# Tuning a minibinder against bacterial TsaE

The surface covered by this 66-residue minibinder is an exposed β-strand of the bacterial tRNA threonylcarbamoyladenosine biosynthesis protein TsaE, together with a neighbouring leucine-rich helical patch and several charged loop residues. All structures and binding outcomes here are predictions, with no measurements behind them.

Target sequence: MQEERILRSEDDTIEFAKELAPKLKKGDVLALYGELGTGKTFFTQQLCKFLGVRENVSSPSYVLMNEYIGNYNIYHLDLYRLDAAEEVLELGLYDLFKDAITIIEWPEIADGMLPENTIHIYFEFIDQNRKVRISK

Starting binder: MPRIRFYLELRRHKTRRGHYIIFSYIVNADTGEILNRRINVFEEDELKFLPEMAAEFVERFERLLQ

Predicted starting complex, target first:
């Protein structure tokens, strides 16, 4: 899956999440790239909502992983506080991916460790808007 | 409502001095099934926030049971 689009508002981000959610299934991994403030967490919140999660999805300080319950079990990882690939290995997370949908923010330090079926989503600033690019 | 237990495992980070990895679990006390998970990374001076984190995690999950 290859595509690119401009997100001019939060409504555009919501529509992107709405379109993506029904294409996901158990075992899918999403890796979300982009600088702070590009909308990764907001996108994650909307995606989880369309996947049936009824609670608020957040990235609180000190939390590396939360599990949410929706149409699937959903793992939300935020690797921002990690500095090295060895730290990812210490977590033992990769055995969990097959039974859930996994969404990873700040995935750069785990990039070489992600499943081959990972959906990579890149968020960029473009003037007052955002650009999102998807590759698989 | 299922009878639940909260478990916490604290591990010293193998490669980063002064960092700790906290694995938290809520389980069905009768079956042993893991019902929810959380992982935190704390620096040593952040360990003082562990009780608040644990309380918030349990309270959040309890709201899901309602």
């Amino acid at each position: 899956m290859q595509e690119e689009r401009i997100l001019r508002s939060e409504d555009d981000t919501i529509e992107f999440a709405k379109e993506l959610a029904p294409k996901l299934k158990k075992g899918d991994v999403l890796a979300l790239y982009g600088e702070l403030g590009t909308g990764k967490t907001f996108f994650t919140q909307q995606l989880c909502k369309f996947l049936g999660v009824r609670e608020n999805v957040s990235s609180p300080s000190y939390v590396l992983m939360n599990e949410y319950i929706g149409n699937y079990n959903i793992y939300h990882l935020d690797l921002y506080r990690l500095d090295a690939a060895e730290e990812v290995l210490e977590l033992g997370l990769y055995d969990l991916f097959k039974d859930a949908i996994t969404i990873i923010e700040w995935p750069e330090i785990a990039d070489g460790m992600l499943p081959e079926n990972t959906i990579h989503i890149y968020f960029e600033f473009i003037d007052q808007n955002r650009k999102v690019r998807i590759s698989k | 409502m299922p009878r639940i237990r909260f478990y916490l495992e604290l591990r010293r980070h193998k490669t980063r001095r002064g960092h700790y990895i906290i694995f938290s679990y809520i389980v069905n006390a009768d079956t042993g099934e893991i019902l929810n998970r959380r992982i935190n990374v704390f620096e040593e001076d952040e360990l003082k926030f562990l009780p608040e984190m644990a309380a918030e995690f349990v309270e959040r999950f309890e709201r899901l049971l309602q």

The binder's third strand, from Arg37 to Val41, pairs with the target's backbone from Tyr62 to Glu67. The binder's helix reaches target Tyr62, Arg81 and Glu55, while its first two strands and their connecting loop face the region around target Glu87. Each candidate is made from the parent, meaning the best design so far, and all mutations are in the binder.

## 1. R37K and I39T

With R37K and I39T, predicted binding is much weaker. Binder Arg37 forms a salt bridge with target Glu67, hydrogen-bonds to Tyr75 and lies against Met65 and Leu96; lysine keeps only a backbone hydrogen bond to Glu67. Binder Thr39 preserves strand pairing but loses isoleucine's packing against target Met65. Either loss could matter.

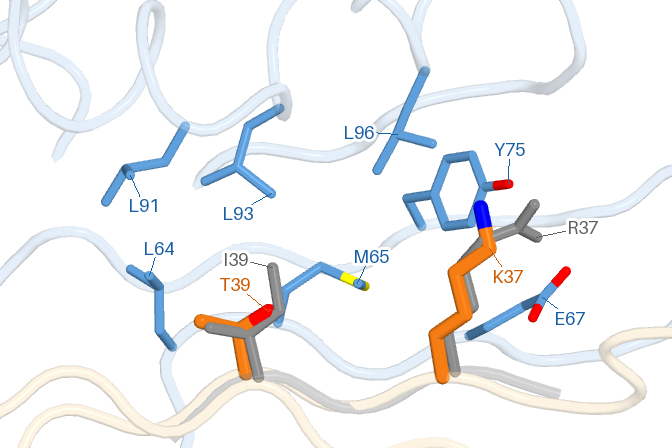
R37K and I39T near target Leu64, Met65, Glu67 and Tyr75, with old side chains gray, new ones orange and target residues blue. In every panel, a dashed line is a polar contact in that particular model; the description keeps to bonds found in a majority of the models.

## 2. N36R

N36R ranks lower than the parent. On the binder's third strand, Asn36 only grazes the target, whereas arginine reaches target Glu55 and the Glu67 backbone. Binder Arg60 loses its own bond to that backbone, suggesting that the arginines compete, and binder Glu43 loses its salt bridge to target Arg81.

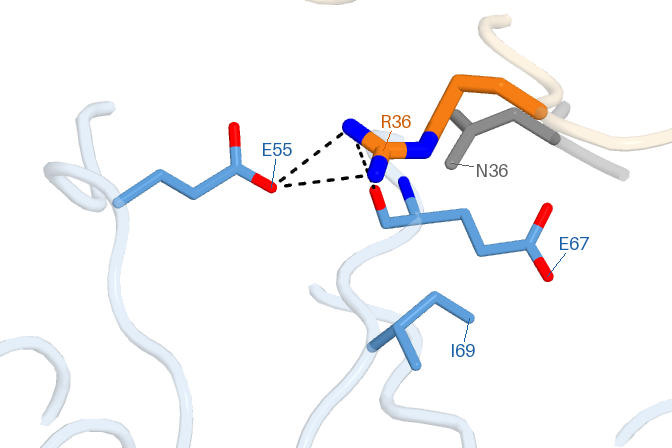
N36R beside target Glu55, Glu67 and Ile69.

## 3. I39L and R60I

Combining I39L with R60I greatly reduces predicted binding. In the parent, binder Ile39 rests against target Leu64 and Met65, and binder Arg60 pairs with target Glu55. The candidate cannot be placed reliably, so losing a strand-favoring β-branched residue and a charge is only a possible explanation.

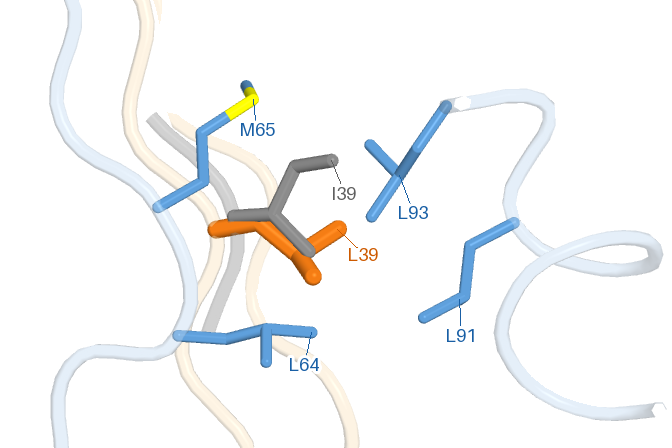
I39L among target Leu64, Met65, Leu91 and Leu93.

## 4. N36D and E46K

The N36D, E46K candidate ranks far lower. No dependable complex emerges, but the parent's geometry suggests repulsion: lysine replaces a helix glutamate paired with target Arg81, and aspartate lands near target Glu67.

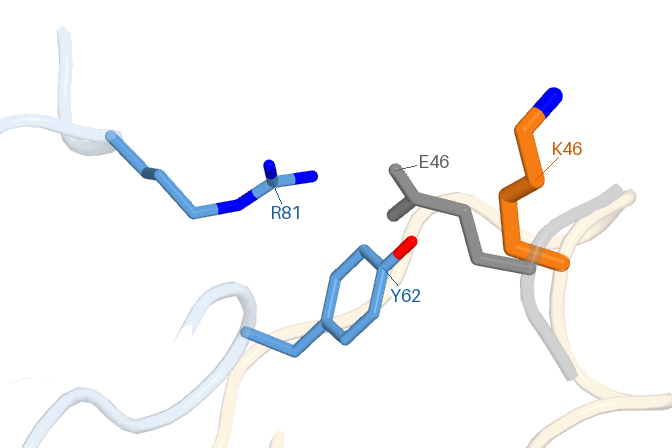
E46K laid onto the parent's pose, beside target Tyr62 and Arg81.

## 5. R38Y and V41I

R38Y plus V41I makes predicted binding much weaker. Binder Arg38 normally touches target Val63 and hydrogen-bonds to Asn66, while binder Val41 sits against target Leu64. The paired strands may accommodate a ring or extra bulk poorly, though the new pose is too uncertain to tell.

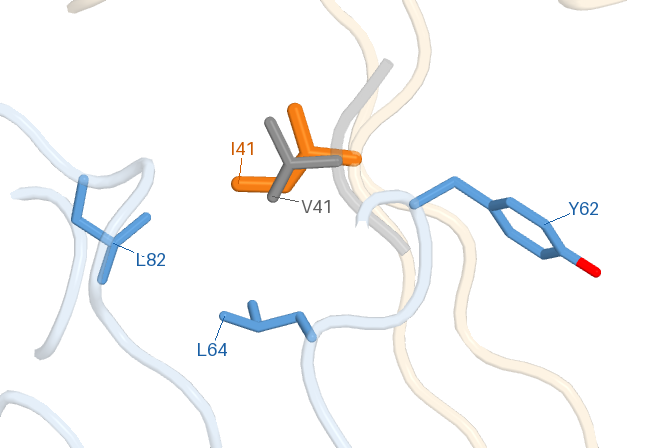
V41I near target Tyr62, Leu64 and Leu82.

## 6. R60Y

R60Y alone sharply reduces predicted binding. Tyrosine still touches target Glu55 from the binder's helix, but arginine's salt bridge to it and hydrogen bond to the target Glu67 backbone are gone. Strand pairing at binder Arg37 also loosens. Mere contact appears to be no substitute for positive charge here.

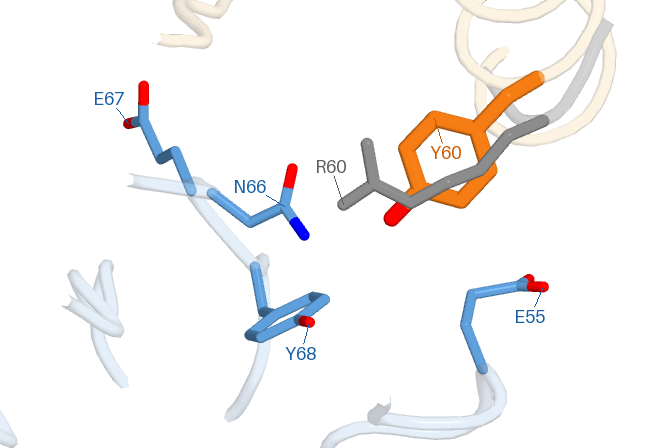
R60Y beside target Glu55, Asn66, Glu67 and Tyr68.

## 7. I39M and R60E

Together, I39M and R60E rank far below the parent. Glutamate would face target Glu55 with a like charge, and flexible methionine replaces isoleucine in the paired strand. Both are plausible liabilities, but there is no trustworthy pose to check them against.

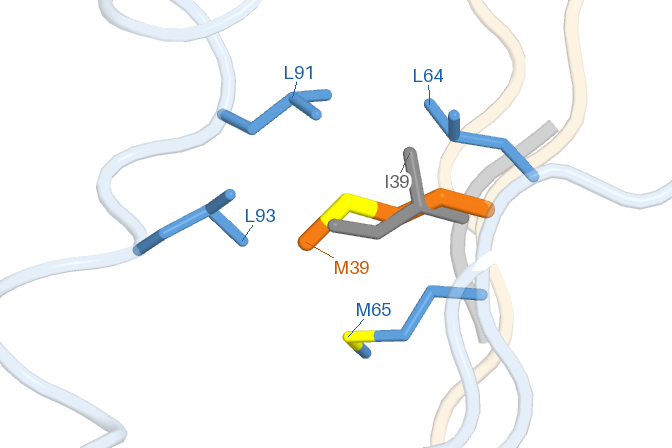
I39M among target Leu64, Met65, Leu91 and Leu93.

## 8. F49L

F49L leaves predicted binding essentially unchanged. Leucine meets target Tyr62 as phenylalanine does, so this helix position seems not to require an aromatic ring. The parent keeps Phe49.

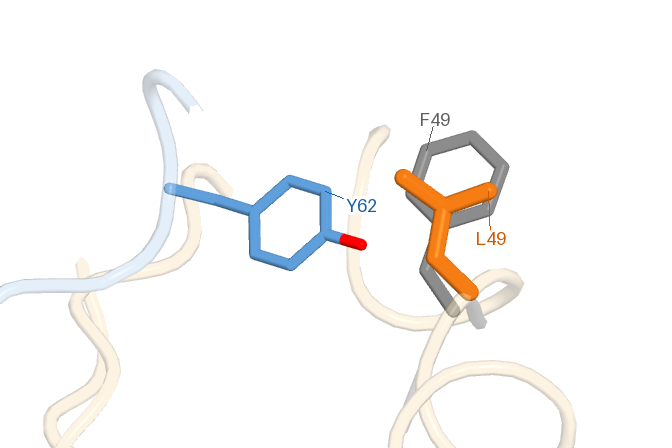
F49L next to target Tyr62.

## 9. N36R and E46A

Predicted binding is much weaker for N36R with E46A. Binder Arg36 again takes over Arg60's bond to the target backbone. Alanine still touches target Tyr62 but cannot pair with target Arg81, which also loses its bonds to binder Val41 and Glu43. The drop exceeds that for N36R alone, suggesting that the acid at position 46 matters.

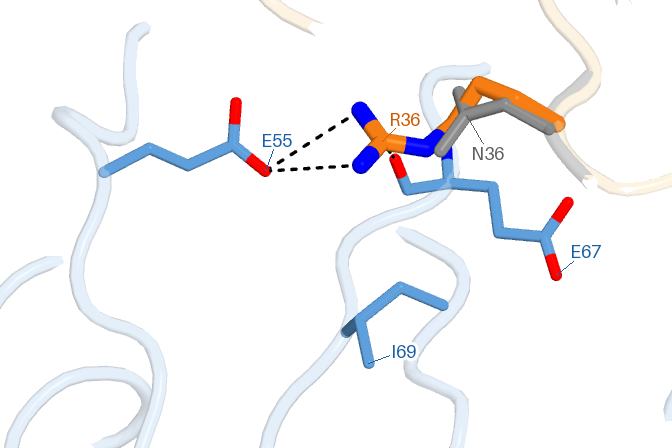
N36R near target Glu55, Glu67 and Ile69.

## 10. N36R and N40F

Pairing N36R with N40F gives a lower-ranking candidate. Phenylalanine adds contact with target Val63 but gives up binder Asn40's hydrogen bond to the target Tyr62 backbone, and binder Arg60 again loses its bond to target Glu67. The starting design remains the parent.

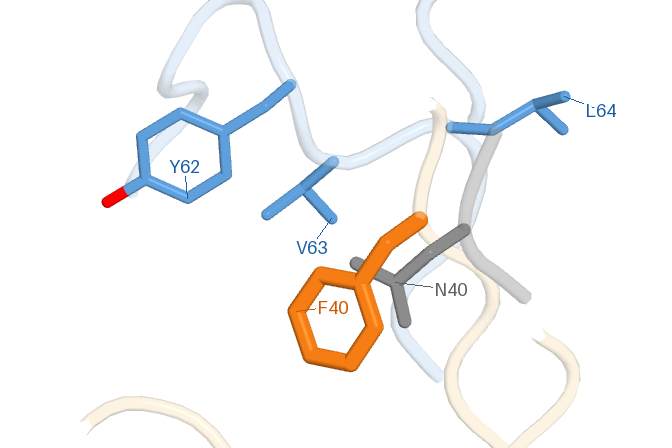
N40F beside target Tyr62, Val63 and Leu64.

## 11. V41D and M53Q

With V41D and M53Q, predicted binding is improved. Binder Asp41 keeps valine's contacts and adds a salt bridge to target Arg81, although binder Glu43 loses its own. On the helix, Gln53 brushes target Ser61, Tyr62 and Val63, where methionine has no lasting contact. This comparison cannot divide the credit, and both mutations pass into the new parent.

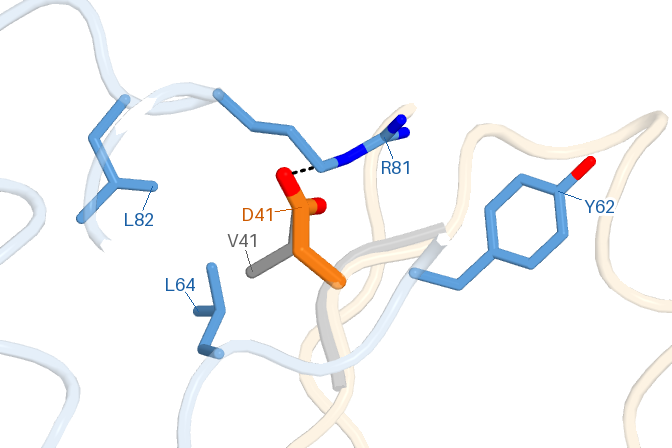
V41D near target Tyr62, Leu64, Arg81 and Leu82.

## 12. R3E

R3E makes predicted binding much stronger. Neither residue holds a contact with the target from this N-terminal position, so direct interactions do not explain the gain. Elsewhere, binder His13 gains contacts with target Glu87 and Leu91, and binder Thr15 hydrogen-bonds to target Asp83, while contacts with target Glu90 disappear. The charge reversal may indirectly change how the first strand sits. This candidate becomes the parent.

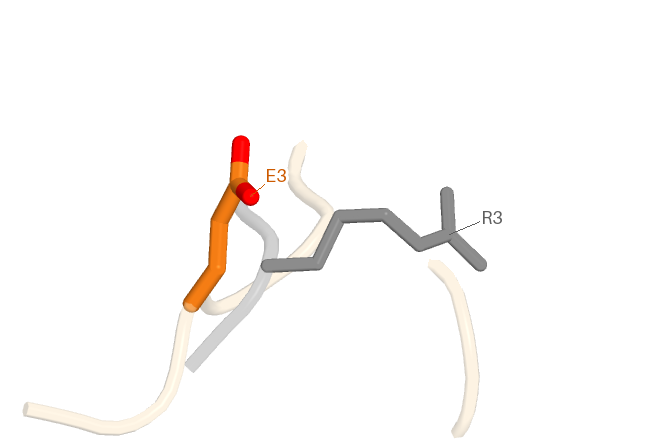
R3E, with the old binder laid onto the new pose and no target residue close enough to draw.

## 13. R37Q and R38E

The R37Q, R38E candidate ranks far lower. Binder Gln37 maintains backbone pairing with target Glu67 but lacks the salt bridge. Binder Glu38 touches target Asn66 without arginine's hydrogen bond to it or contact with Val63. Binder His13 and Thr15 lose contacts too. Backbone pairing alone seems insufficient.

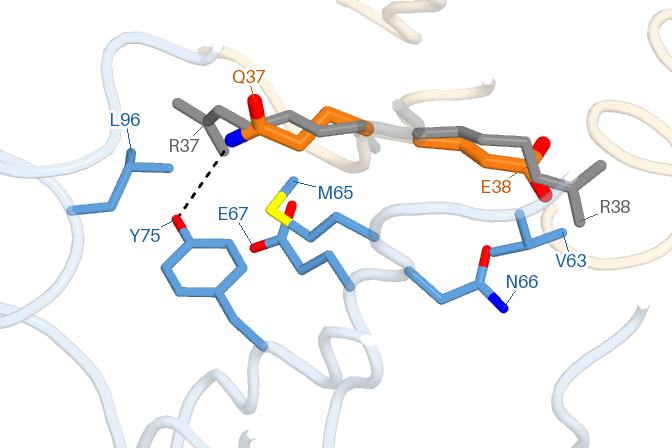
R37Q and R38E near target Val63, Met65, Asn66 and Glu67.

## 14. N40F

On its own, N40F reduces predicted binding. It again trades a hydrogen bond to the target Tyr62 backbone for contact with Val63, and binder Thr15 lets go of target Asp83 and Ala84. The added nonpolar surface apparently does not repay these losses.

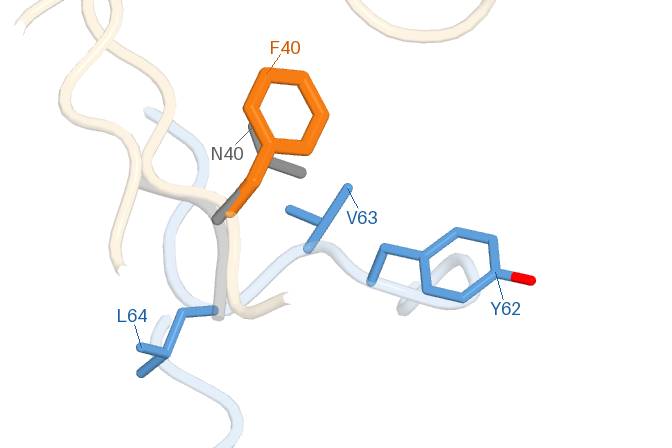
N40F with target Tyr62, Val63 and Leu64.

## 15. Q53M

Predicted binding is much weaker after the reversion Q53M. In the current parent, Gln53 lies against target Tyr62; methionine makes no persistent contact. Binder His13 also leaves target Leu91, and binder Thr15 leaves target Asp83 and Ala84. This isolates a contribution from glutamine, which may help hold the binder's orientation.

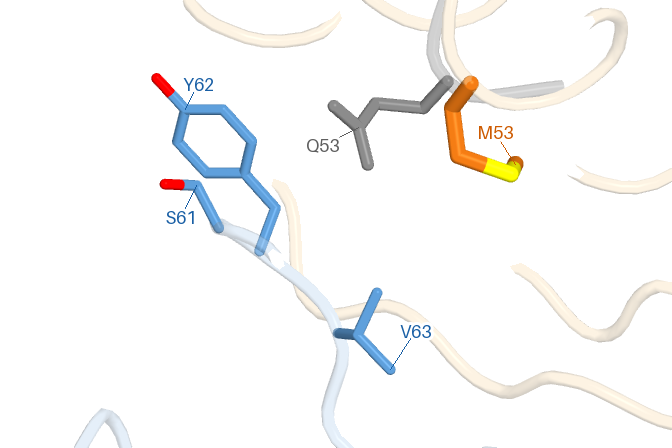
Q53M near target Ser61, Tyr62 and Val63.

## 16. H19K and D41V

H19K with D41V ranks far lower. Binder His19, on the second strand, simply touches target Asp83, whereas lysine forms salt bridges with Asp83 and Glu87. Valine matches the contacts of binder Asp41, whose salt bridge is already absent in this parent. These local changes do not explain the drop, though binder His13 and Thr15 lose the same contacts as with Q53M.

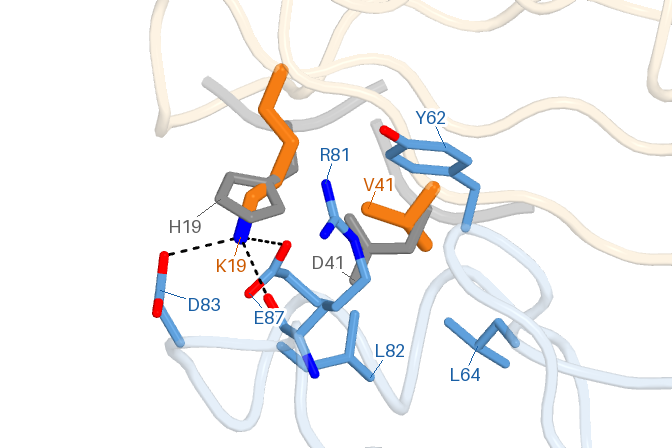
D41V and H19K near target Tyr62, Arg81, Asp83 and Glu87.

## 17. K14T and E46F

K14T and E46F greatly reduce predicted binding. Binder Lys14 only skims target Glu87, and threonine loses even that. Phenylalanine removes the salt bridge to target Arg81 and hardly reaches Tyr62, while binder Asp41 loses its backbone bond to Arg81. E46F is the likelier cause, although it is not tested alone.

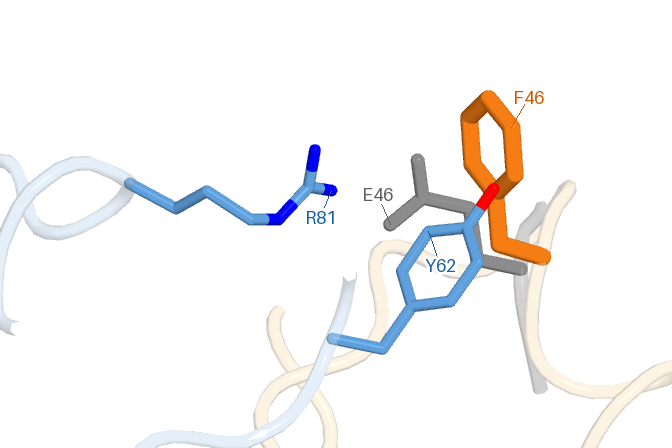
E46F beside target Tyr62 and Arg81.

## What the predictions favor

The best design is candidate 12, which carries R3E, V41D and M53Q and ranks far higher than the start, with a confidently predicted interface.

Final binder: MPEIRFYLELRRHKTRRGHYIIFSYIVNADTGEILNRRINDFEEDELKFLPEQAAEFVERFERLLQ

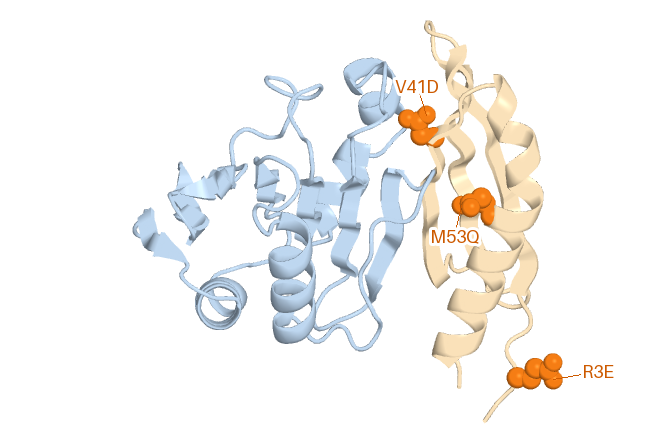
The final complex, with the target pale blue, the binder pale orange and the side chains changed by R3E, V41D and M53Q as orange spheres.

The predictions favor a binder strand paired along target Tyr62 to Glu67, with side chains that reinforce the pairing. On the binder, that means Arg37 for a salt bridge, Arg38 and Asn40 for hydrogen bonds, and Ile39 for nonpolar packing, although only position 40 among these is tested alone. Binder His13, Thr15, Ile21 and Phe23 extend the interface across target Asp83 to Leu93.

On the binder's helix, they favor an acid at 46 facing target Arg81, arginine at 60 facing target Glu55, and glutamine at 53 beside target Tyr62. Position 49 accepts either phenylalanine or leucine. Binder Glu3 helps from outside the interface, while the separate value of Asp41 remains unresolved.

The changes to avoid, according to these predictions, are removing or reversing the paired charges, swapping the hydrogen bond of binder Asn40 for aromatic bulk, and adding an arginine at 36 that reaches for partners binder Arg60 already holds.